# Nanobody design against a Phytophthora nuclear transport factor 2 family protein

The target was a nuclear transport factor 2 family protein from Phytophthora.

Target sequence: MSVYEYVAALTNYMANLEDLDGLLDEAYLDLVRAGDTMPGELEIYAASKMHAWNITLKTVDDASRLVSSFTYRVENATKDLVLVRGGGFFAVEVDGYLL

Starting nanobody, numbered sequentially along its chain: QVQLVESGGGLVQAGGSLRLSCAASGNIFGLRVMGWYRQTPGSQRELVATIASSFLAEAGNTNYVDSVKGRFTISGDNAKNTVYLQMSSLKPEDTAVYYCNLKLIPLRSAEEYDYWGQGTQVTVSS

Structure prediction before any mutation:
């Protein structure tokens, strides 16, 4: 699946997710579809639901110290994923390494 | 826009307690890191305690500077958009201006906004 196909699937899922009723607007969905911005909370929440993954979002400072950690949980999750956001980057963490 | 209102500062004897409050007004839906920094004259602001929260995620982490661990407790009331710092076993070294801070990434944005309160004086006498 291409990145374009994935983003289209995600935005379609977001548009139909009742949990997000009242939190989305079409202008924001267009920004997500364009793929030019880093993922926001709405996309991460939707991805967690769509894949049945628990997702932990860590934010770090310029010295790589932990600033915040948020966990999006789903019932009967099949996988635990850790995402790390810093100044200008967004990466998946595996066994303490950023990919 | 977003405003932060601090309260609860004052003068207290060493060993005493104070509770600081910070209420946020305006649109603060999103990923939030909210809490307290402190500053003495001639020094940079230092982190005291923060609590992370969001609308969609489970409750996030707390952070404390080592010198306050076991003495200070940060907590939040999301219904009131308010965080509290319970300060116990206060020492003269805790004397400073305490500033409320909110770092916000709004729901429909990837940009981080940084808001500060006006500060409240805490003075601990020996």
């Amino acid at each position: 699946m291409s990145v374009y196909e994935y983003v289209a699937a995600l935005t379609n899922y977001m548009a139909n997710l009742e949990d997000l009723d009242g939190l989305l607007d079409e202008a924001y969905l267009d920004l997500v579809r364009a793929g030019d911005t880093m993922p926001g909370e709405l996309e991460i929440y939707a991805a967690s639901k769509m894949h049945a993954w628990n997702i932990t979002l860590k934010t770090v400072d310029d010295a790589s110290r932990l600033v915040s950690s948020f966990t999006y949980r789903v019932e009967n999750a099949t996988k635990d994923l850790v995402l790390v956001r810093g100044g200008g980057f967004f990466a998946v963490e595996v066994d303490g390494y950023l990919l | 826009q977003v405003q932060l209102v601090e309260s609860g500062g004052g003068l207290v004897q060493a060993g005493g307690s104070l509770r600081l409050s910070c209420a946020a007004s305006g649109n603060i839906f999103g990923l939030r890191v909210m809490g307290w920094y402190r500053q003495t004259p001639g020094s940079q602001r230092e982190l005291v305690a923060t609590i992370a929260s969001s609308f969609l995620a489970e409750a996030g982490n707390t952070n404390y500077v080592d010198s306050v661990k076991g003495r200070f407790t940060i907590s939040g009331d999301n219904a009131k958009n308010t965080v509290y710092l319970q300060m116990s076993s206060l020492k003269p070294e805790d004397t400073a201006v305490y500033y409320c801070n909110l770092k916000l990434i709004p729901l429909r944005s990837a940009e981080e906004y940084d808001y500060w309160g006006q500060g409240t004086q805490v003075t601990v006498s020996s």

All structures and outcomes were computed rather than measured, with each effect judged by comparing predicted interfaces.

## S53->I and I105->E

The mutant carrying S53->I and I105->E was expected to be a stronger binder than the starting design. In CDR3, I105 had rested against target R85, whereas glutamate formed a salt bridge with it and hydrogen-bonded to the backbone of target E41. In CDR2, position 53 lost a marginal contact with target F70. Charge pairing was the likelier source of the gain, though it was not tested alone. Both mutations were kept, making this the current lead.

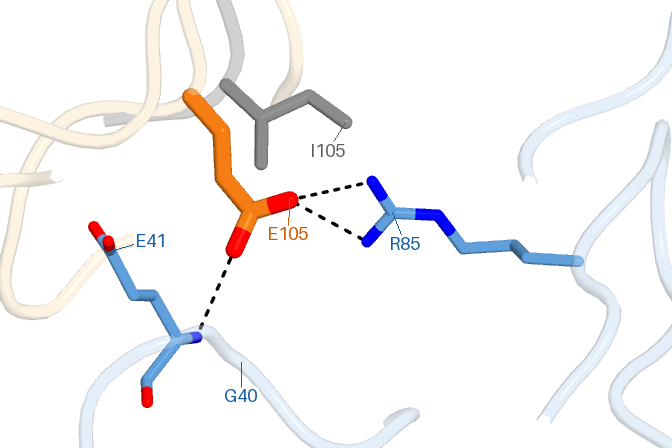
I105->E near target G40, E41 and R85, with the old side chain gray, the new one orange and target residues blue. Here and below, any dashes link polar atoms that lie close in one sampled model; a bond that most other predictions lack is treated as absent in the text.

## E58->T, R108->K and A110->G

Predicted affinity was lower with E58->T, R108->K and A110->G. Binder T58 and A59 gained backbone hydrogen bonds with target T71, but CDR3 loosened. K108 kept neither the arginine's salt bridge to target D25 nor its packing against L23, L24 and Y28, and G110 lost the alanine's contact with target T37. These losses apparently outweighed the gains, and the current lead stood.

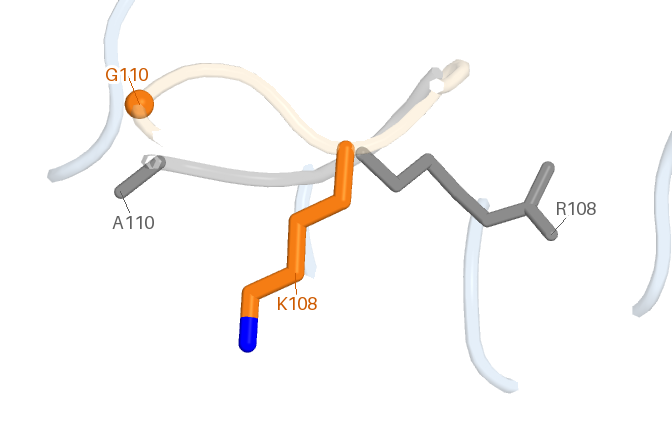
R108->K and A110->G, with the old binder laid onto the new pose.

## F55->L and L104->R

F55->L with L104->R gave a much weaker predicted binder. The F55 ring had lain among target L20, L23, E41, L42 and Y45, a largely hydrophobic patch, while the smaller leucine only grazed L23 and E41. Binder position 104 had no lasting contact in either form. Lost packing or an indirect effect of the added charge could have been responsible.

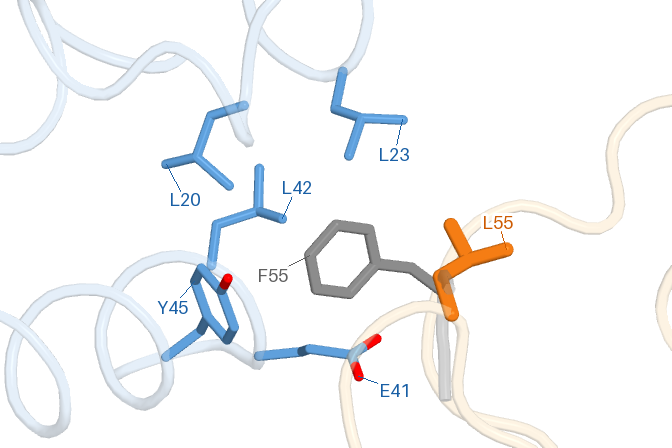
F55->L among target L20, L23, E41, L42 and Y45.

## L56->F, E105->S and L107->Y

Together, L56->F, E105->S and L107->Y lowered predicted affinity. Binder L56 had touched target Y45, and phenylalanine extended to L20, L23, E41, L42 and Y72 as well. Y107 retained the leucine's contacts with target L23 and L42. Serine, however, could not maintain the salt bridge to target R85, and the extra aromatic packing seemingly failed to compensate.

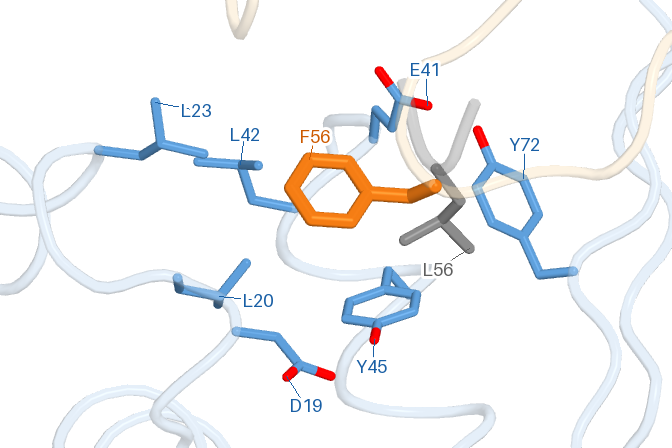
L56->F near target L20, L23, L42, Y45 and Y72, with the old binder laid onto the new pose.

## S54->R, F55->M and L107->Q

The mutant with S54->R, F55->M and L107->Q was expected to be a far weaker binder. It could not be placed reliably, leaving its contacts unknown. In the current lead, S54 lay against target F70, while F55 and L107 both covered target L23 and L42. Crowding at 54 and poorer hydrophobic coverage were plausible causes.

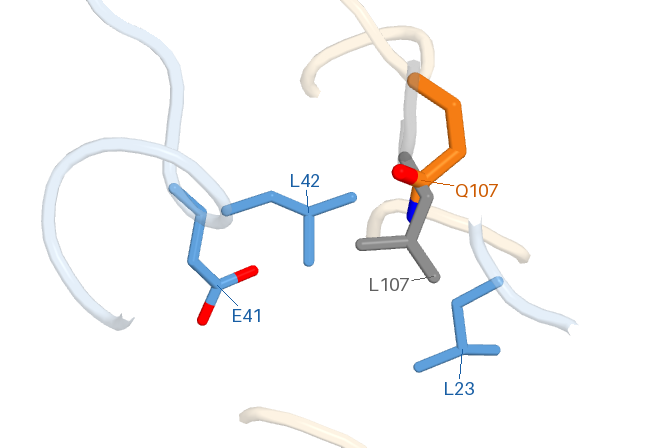
L107->Q near target L23, E41 and L42, with the mutant laid onto the earlier pose.

## F55->R, E58->T and R108->K

Predicted affinity was higher with F55->R, E58->T and R108->K. Where E58 had only brushed target F70, T58 hydrogen-bonded to the backbone of target T71 and R73, and binder A59 also paired with T71. Threonine favors an extended backbone, which may have suited this target strand. K108 preserved the salt bridge to target D25 and lay along L23, Y28 and L42. R55 gave up the ring's contacts, but binder F29 now reached target L23.

The same mutations at 58 and 108 had fared worse alongside A110->G, so their context mattered. All three mutations were carried forward in the current lead.

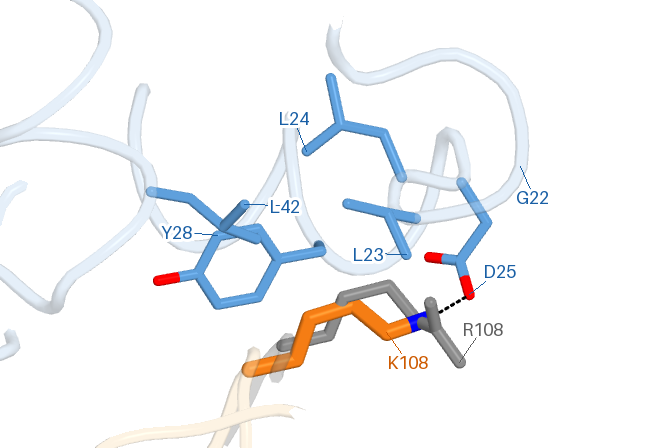
R108->K near target L23, D25, Y28 and L42.

## L31->Y, A59->L and L107->F

Combining L31->Y, A59->L and L107->F sharply reduced predicted affinity. In CDR1, Y31 added hydrogen bonds to target T59 and R85, but the nanobody shifted. Position 107 left target L23, E41 and L42 for G40 and R85, while binder positions 59 and 61 lost their backbone pairing with target T71 and S69. The larger side chains may not have fitted the original orientation.

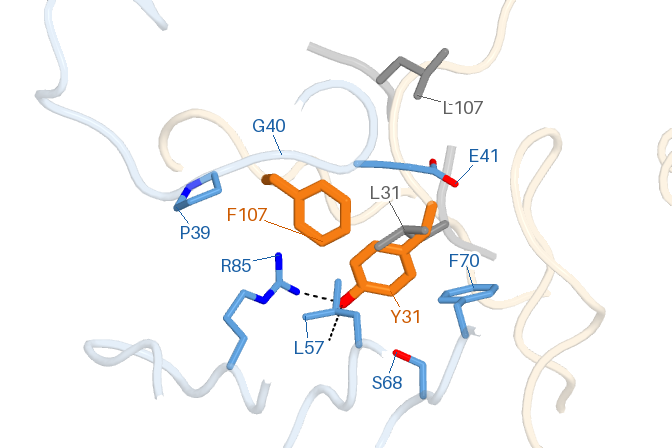
L31->Y and L107->F near target G40, E41, F70 and R85.

## A52->T and L107->Y

A much weaker binder was predicted for A52->T with L107->Y. Position 52 still touched target F70, but the pose moved, taking 107 from target L23, E41 and L42 to M38, T59 and R85. Binder T58 lost its bonds to target T71 and R73. A ring at 107 again accompanied disrupted strand pairing, although tyrosine had stayed in place in an earlier background.

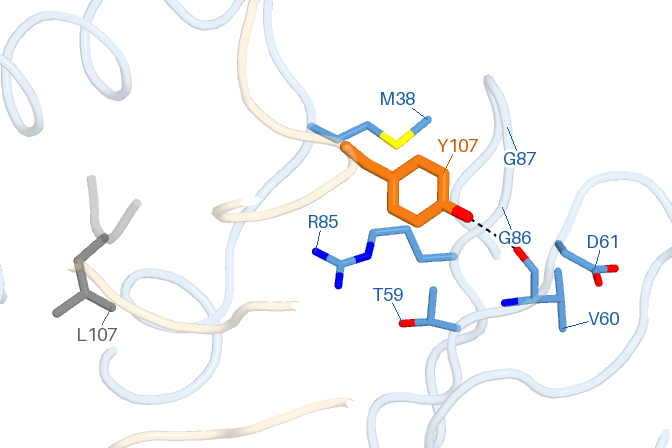
L107->Y near target M38, T59 and R85, with the old binder laid onto the new pose.

## A52->F and K108->F

Predicted affinity fell steeply with A52->F and K108->F, and no dependable pose emerged. Binder A52 had fitted against target F70, where a ring might have lacked room. Phenylalanine at 108 also removed the charge that had paired with target D25.

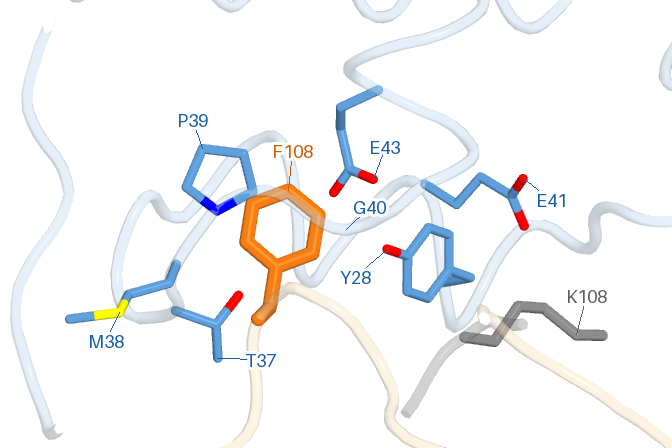
K108->F near target Y28, M38 and E41, with the mutant laid onto the earlier pose.

## F29->G, S54->L and K108->Q

F29->G, S54->L and K108->Q were expected to make a far weaker binder, whose placement remained uncertain. Each removed a group used in the current lead: the ring on target L23, the hydroxyl beside target E41 and the charge facing target D25. Their separate costs could not be resolved.

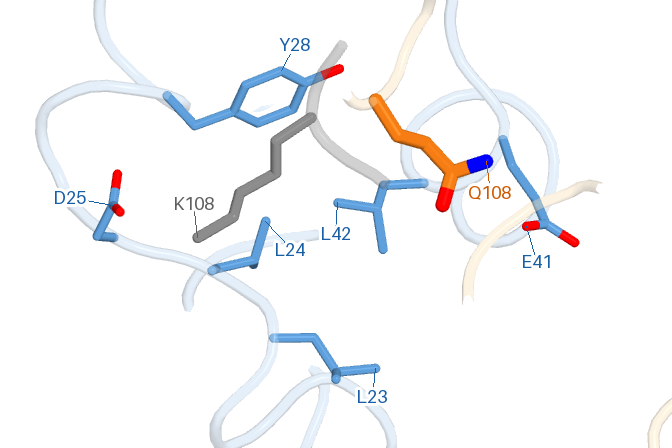
K108->Q near target L23, D25 and Y28, with the mutant laid onto the earlier pose.

## F29->Y and L56->Y

With F29->Y and L56->Y, predicted affinity was much lower. Position 29 lost its hold on target L23. Y56 kept the leucine's contacts with target L20, E41 and Y45, added L23 and L42, and hydrogen-bonded to the backbone of target D19. The contacts did not readily explain so large a decline.

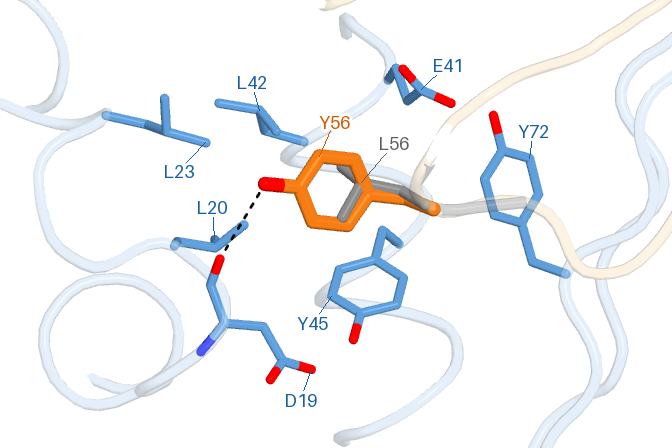
L56->Y near target D19, L20, L23, L42 and Y45.

## G30->E and S54->N

The G30->E and S54->N mutant was predicted to bind far more weakly and had no trustworthy pose. Binder G30 had sat close to target E41, so glutamate might have introduced repulsion. Asparagine, although polar, may have been too large to reproduce serine's hydrogen bond to target E41 beside F70.

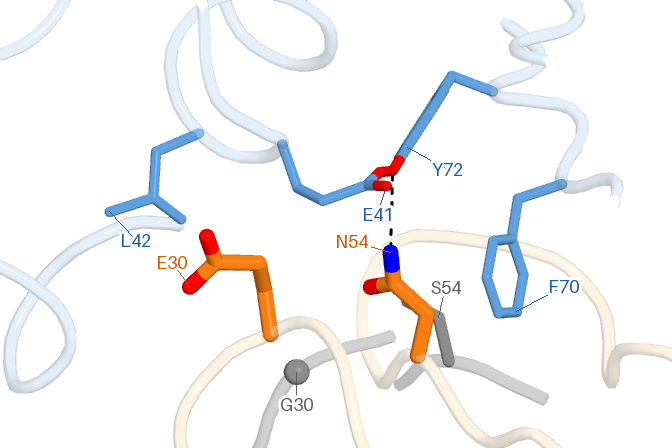
S54->N and G30->E near target E41, L42, F70 and Y72.

## L31->Y and R32->L

Much lower predicted affinity followed L31->Y and R32->L. Tyrosine retained the leucine's contacts with target E41 and F70 and reached L57 and R85, while binder position 32 remained peripheral. Elsewhere, binder L107 lost target L23 and K108 lost its salt bridge to target D25, suggesting that CDR1 gained contact at the expense of CDR3.

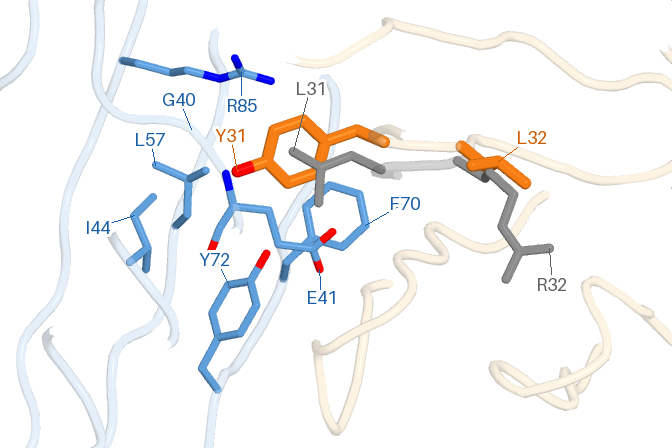
L31->Y and R32->L near target E41, L57, F70 and R85.

## L31->F and I53->R

L31->F with I53->R was also expected to give a much weaker binder. F31 likewise reached target L57 and R85, and position 53 still only skimmed target F70. Binder L107 came away from target L23 and E41, and the salt bridge to target D25 broke again. The resemblance pointed to ring bulk at 31 more than to tyrosine's hydroxyl.

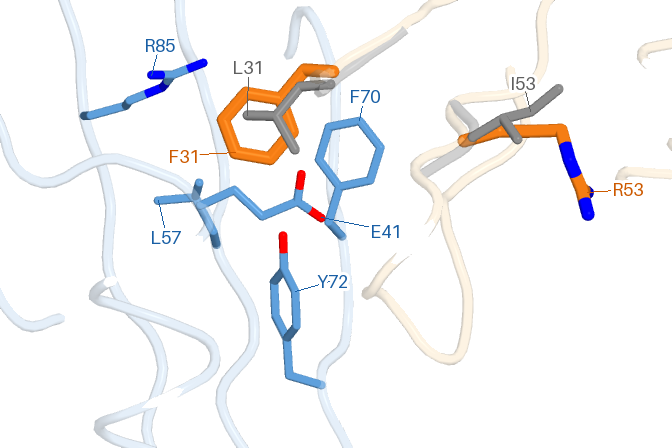
L31->F and I53->R near target E41, L57, F70 and R85.

## F29->W, R32->N and E105->H

Predicted affinity dropped greatly with F29->W, R32->N and E105->H. W29 stayed on target L23 and position 32 remained marginal, but histidine lost the salt bridge to target R85. As with E105->S, the result suggested that an acidic residue suited this position.

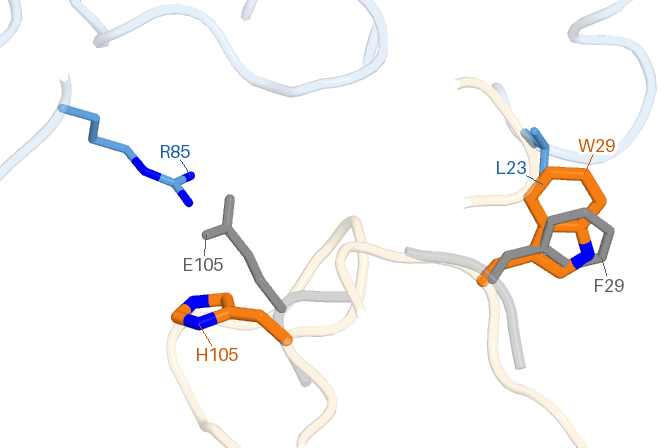
F29->W and E105->H near target L23 and R85.

## I53->P, S54->A and A57->V

I53->P, S54->A and A57->V produced a far weaker predicted binder with no well-defined pose. Alanine removed the hydroxyl beside target E41, and proline may have distorted CDR2. Branched valine might also have crowded target F70 and Y72, where binder A57 had nestled.

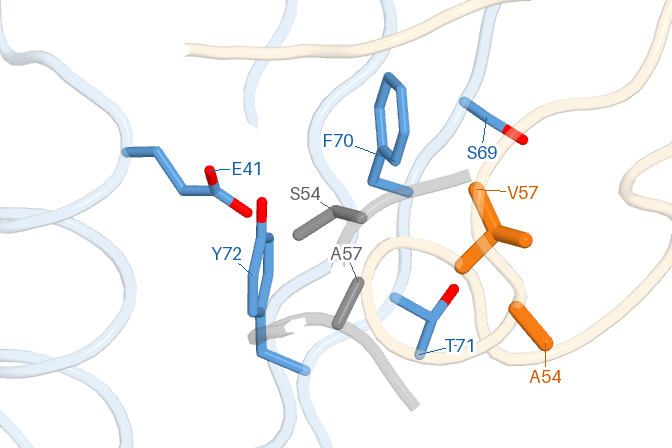
A57->V and S54->A near target E41, F70 and Y72, with the mutant laid onto the earlier pose.

## R32->I, S54->H and E105->Y

For R32->I, S54->H and E105->Y, predicted affinity was far lower, and the complex was too uncertain to interpret. Binder R32 had made little contact, so the likelier costs were replacing the serine bonded to target E41 and the glutamate paired with target R85.

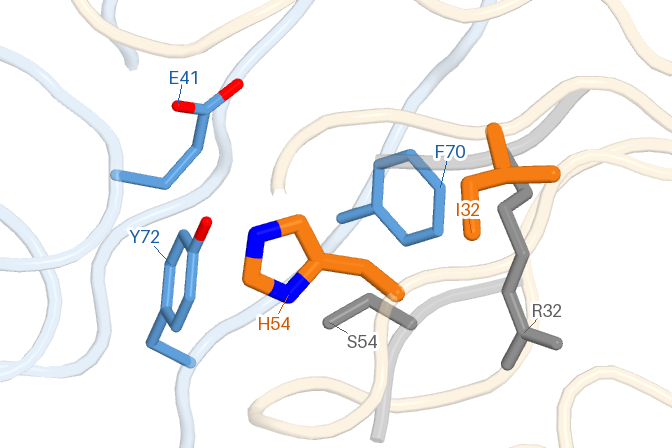
S54->H and R32->I near target E41, F70 and Y72.

## S54->I and L107->R

S54->I and L107->R were expected to weaken binding greatly, and the mutant could not be positioned with confidence. Isoleucine offered no side-chain hydrogen bond to target E41, while arginine put a charge where leucine had met the nonpolar target residues L23 and L42. Either could have contributed.

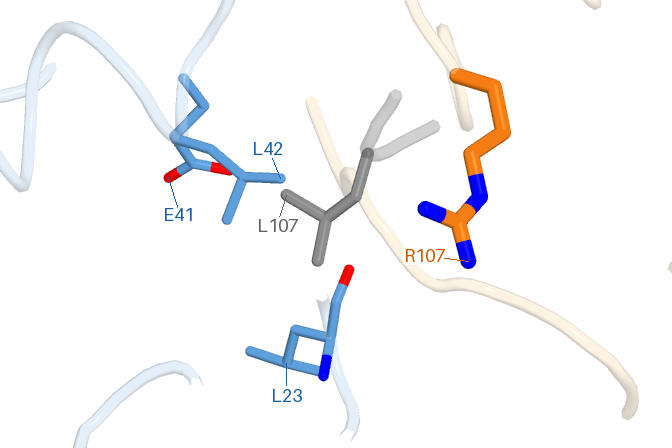
L107->R near target L23, E41 and L42, with the mutant laid onto the earlier pose.

## G30->F, R32->L and A57->N

The combination of G30->F, R32->L and A57->N had much lower predicted affinity and no reliable pose. Positions 30 and 32 had scarcely touched the target, but replacing glycine may have reshaped CDR1. Asparagine was possibly too large or polar for alanine's place against target F70 and Y72.

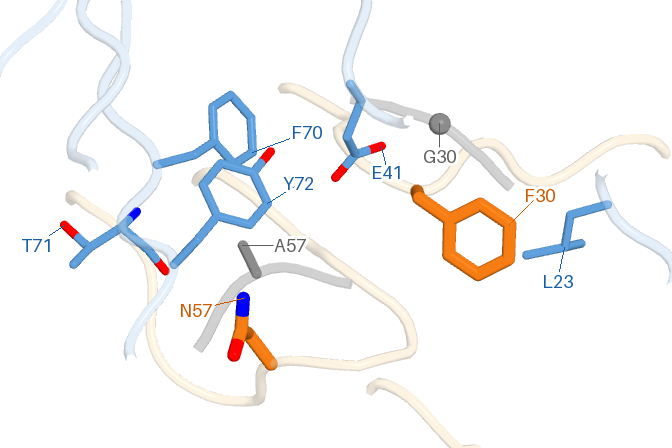
A57->N and G30->F near target E41, F70 and Y72, with the mutant laid onto the earlier pose.

## The resulting design

The best design carried S53->I, F55->R, E58->T, I105->E and R108->K. It was expected to be a far stronger binder than the starting nanobody, with moderate confidence in its modelled interface.

Final sequence: QVQLVESGGGLVQAGGSLRLSCAASGNIFGLRVMGWYRQTPGSQRELVATIAISRLATAGNTNYVDSVKGRFTISGDNAKNTVYLQMSSLKPEDTAVYYCNLKLEPLKSAEEYDYWGQGTQVTVSS

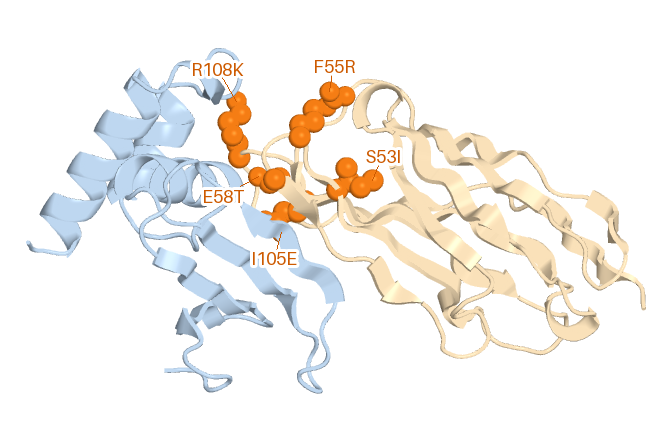
The final complex, with the target pale blue, the binder pale orange and side chains that differ from the start as orange spheres.

## What the predictions favored

The predictions favored a binder whose T58, A59 and N61 bonded to the target backbone from S69 to R73. Beside that strand, they preferred small residues against target F70: alanine at 52 and 57, and serine at 54, which also bonded to target E41. Binder F29, L56 and L107 covered the hydrophobic patch of target L20, L23, L42 and Y45, while binder L31 lay against target E41 and F70. CDR3 supplied complementary charges, glutamate at 105 for target R85 and lysine or arginine at 108 for target D25.

Because mutations always came in groups, these preferences remained inferences. The predictions argued against replacing S54, enlarging 52 or 57, neutralizing 105 or 108, placing a ring at 31, or exchanging L107 for an aromatic or polar residue. Extra packing from larger side chains did not raise predicted affinity when strand pairing or a salt bridge was lost along with it.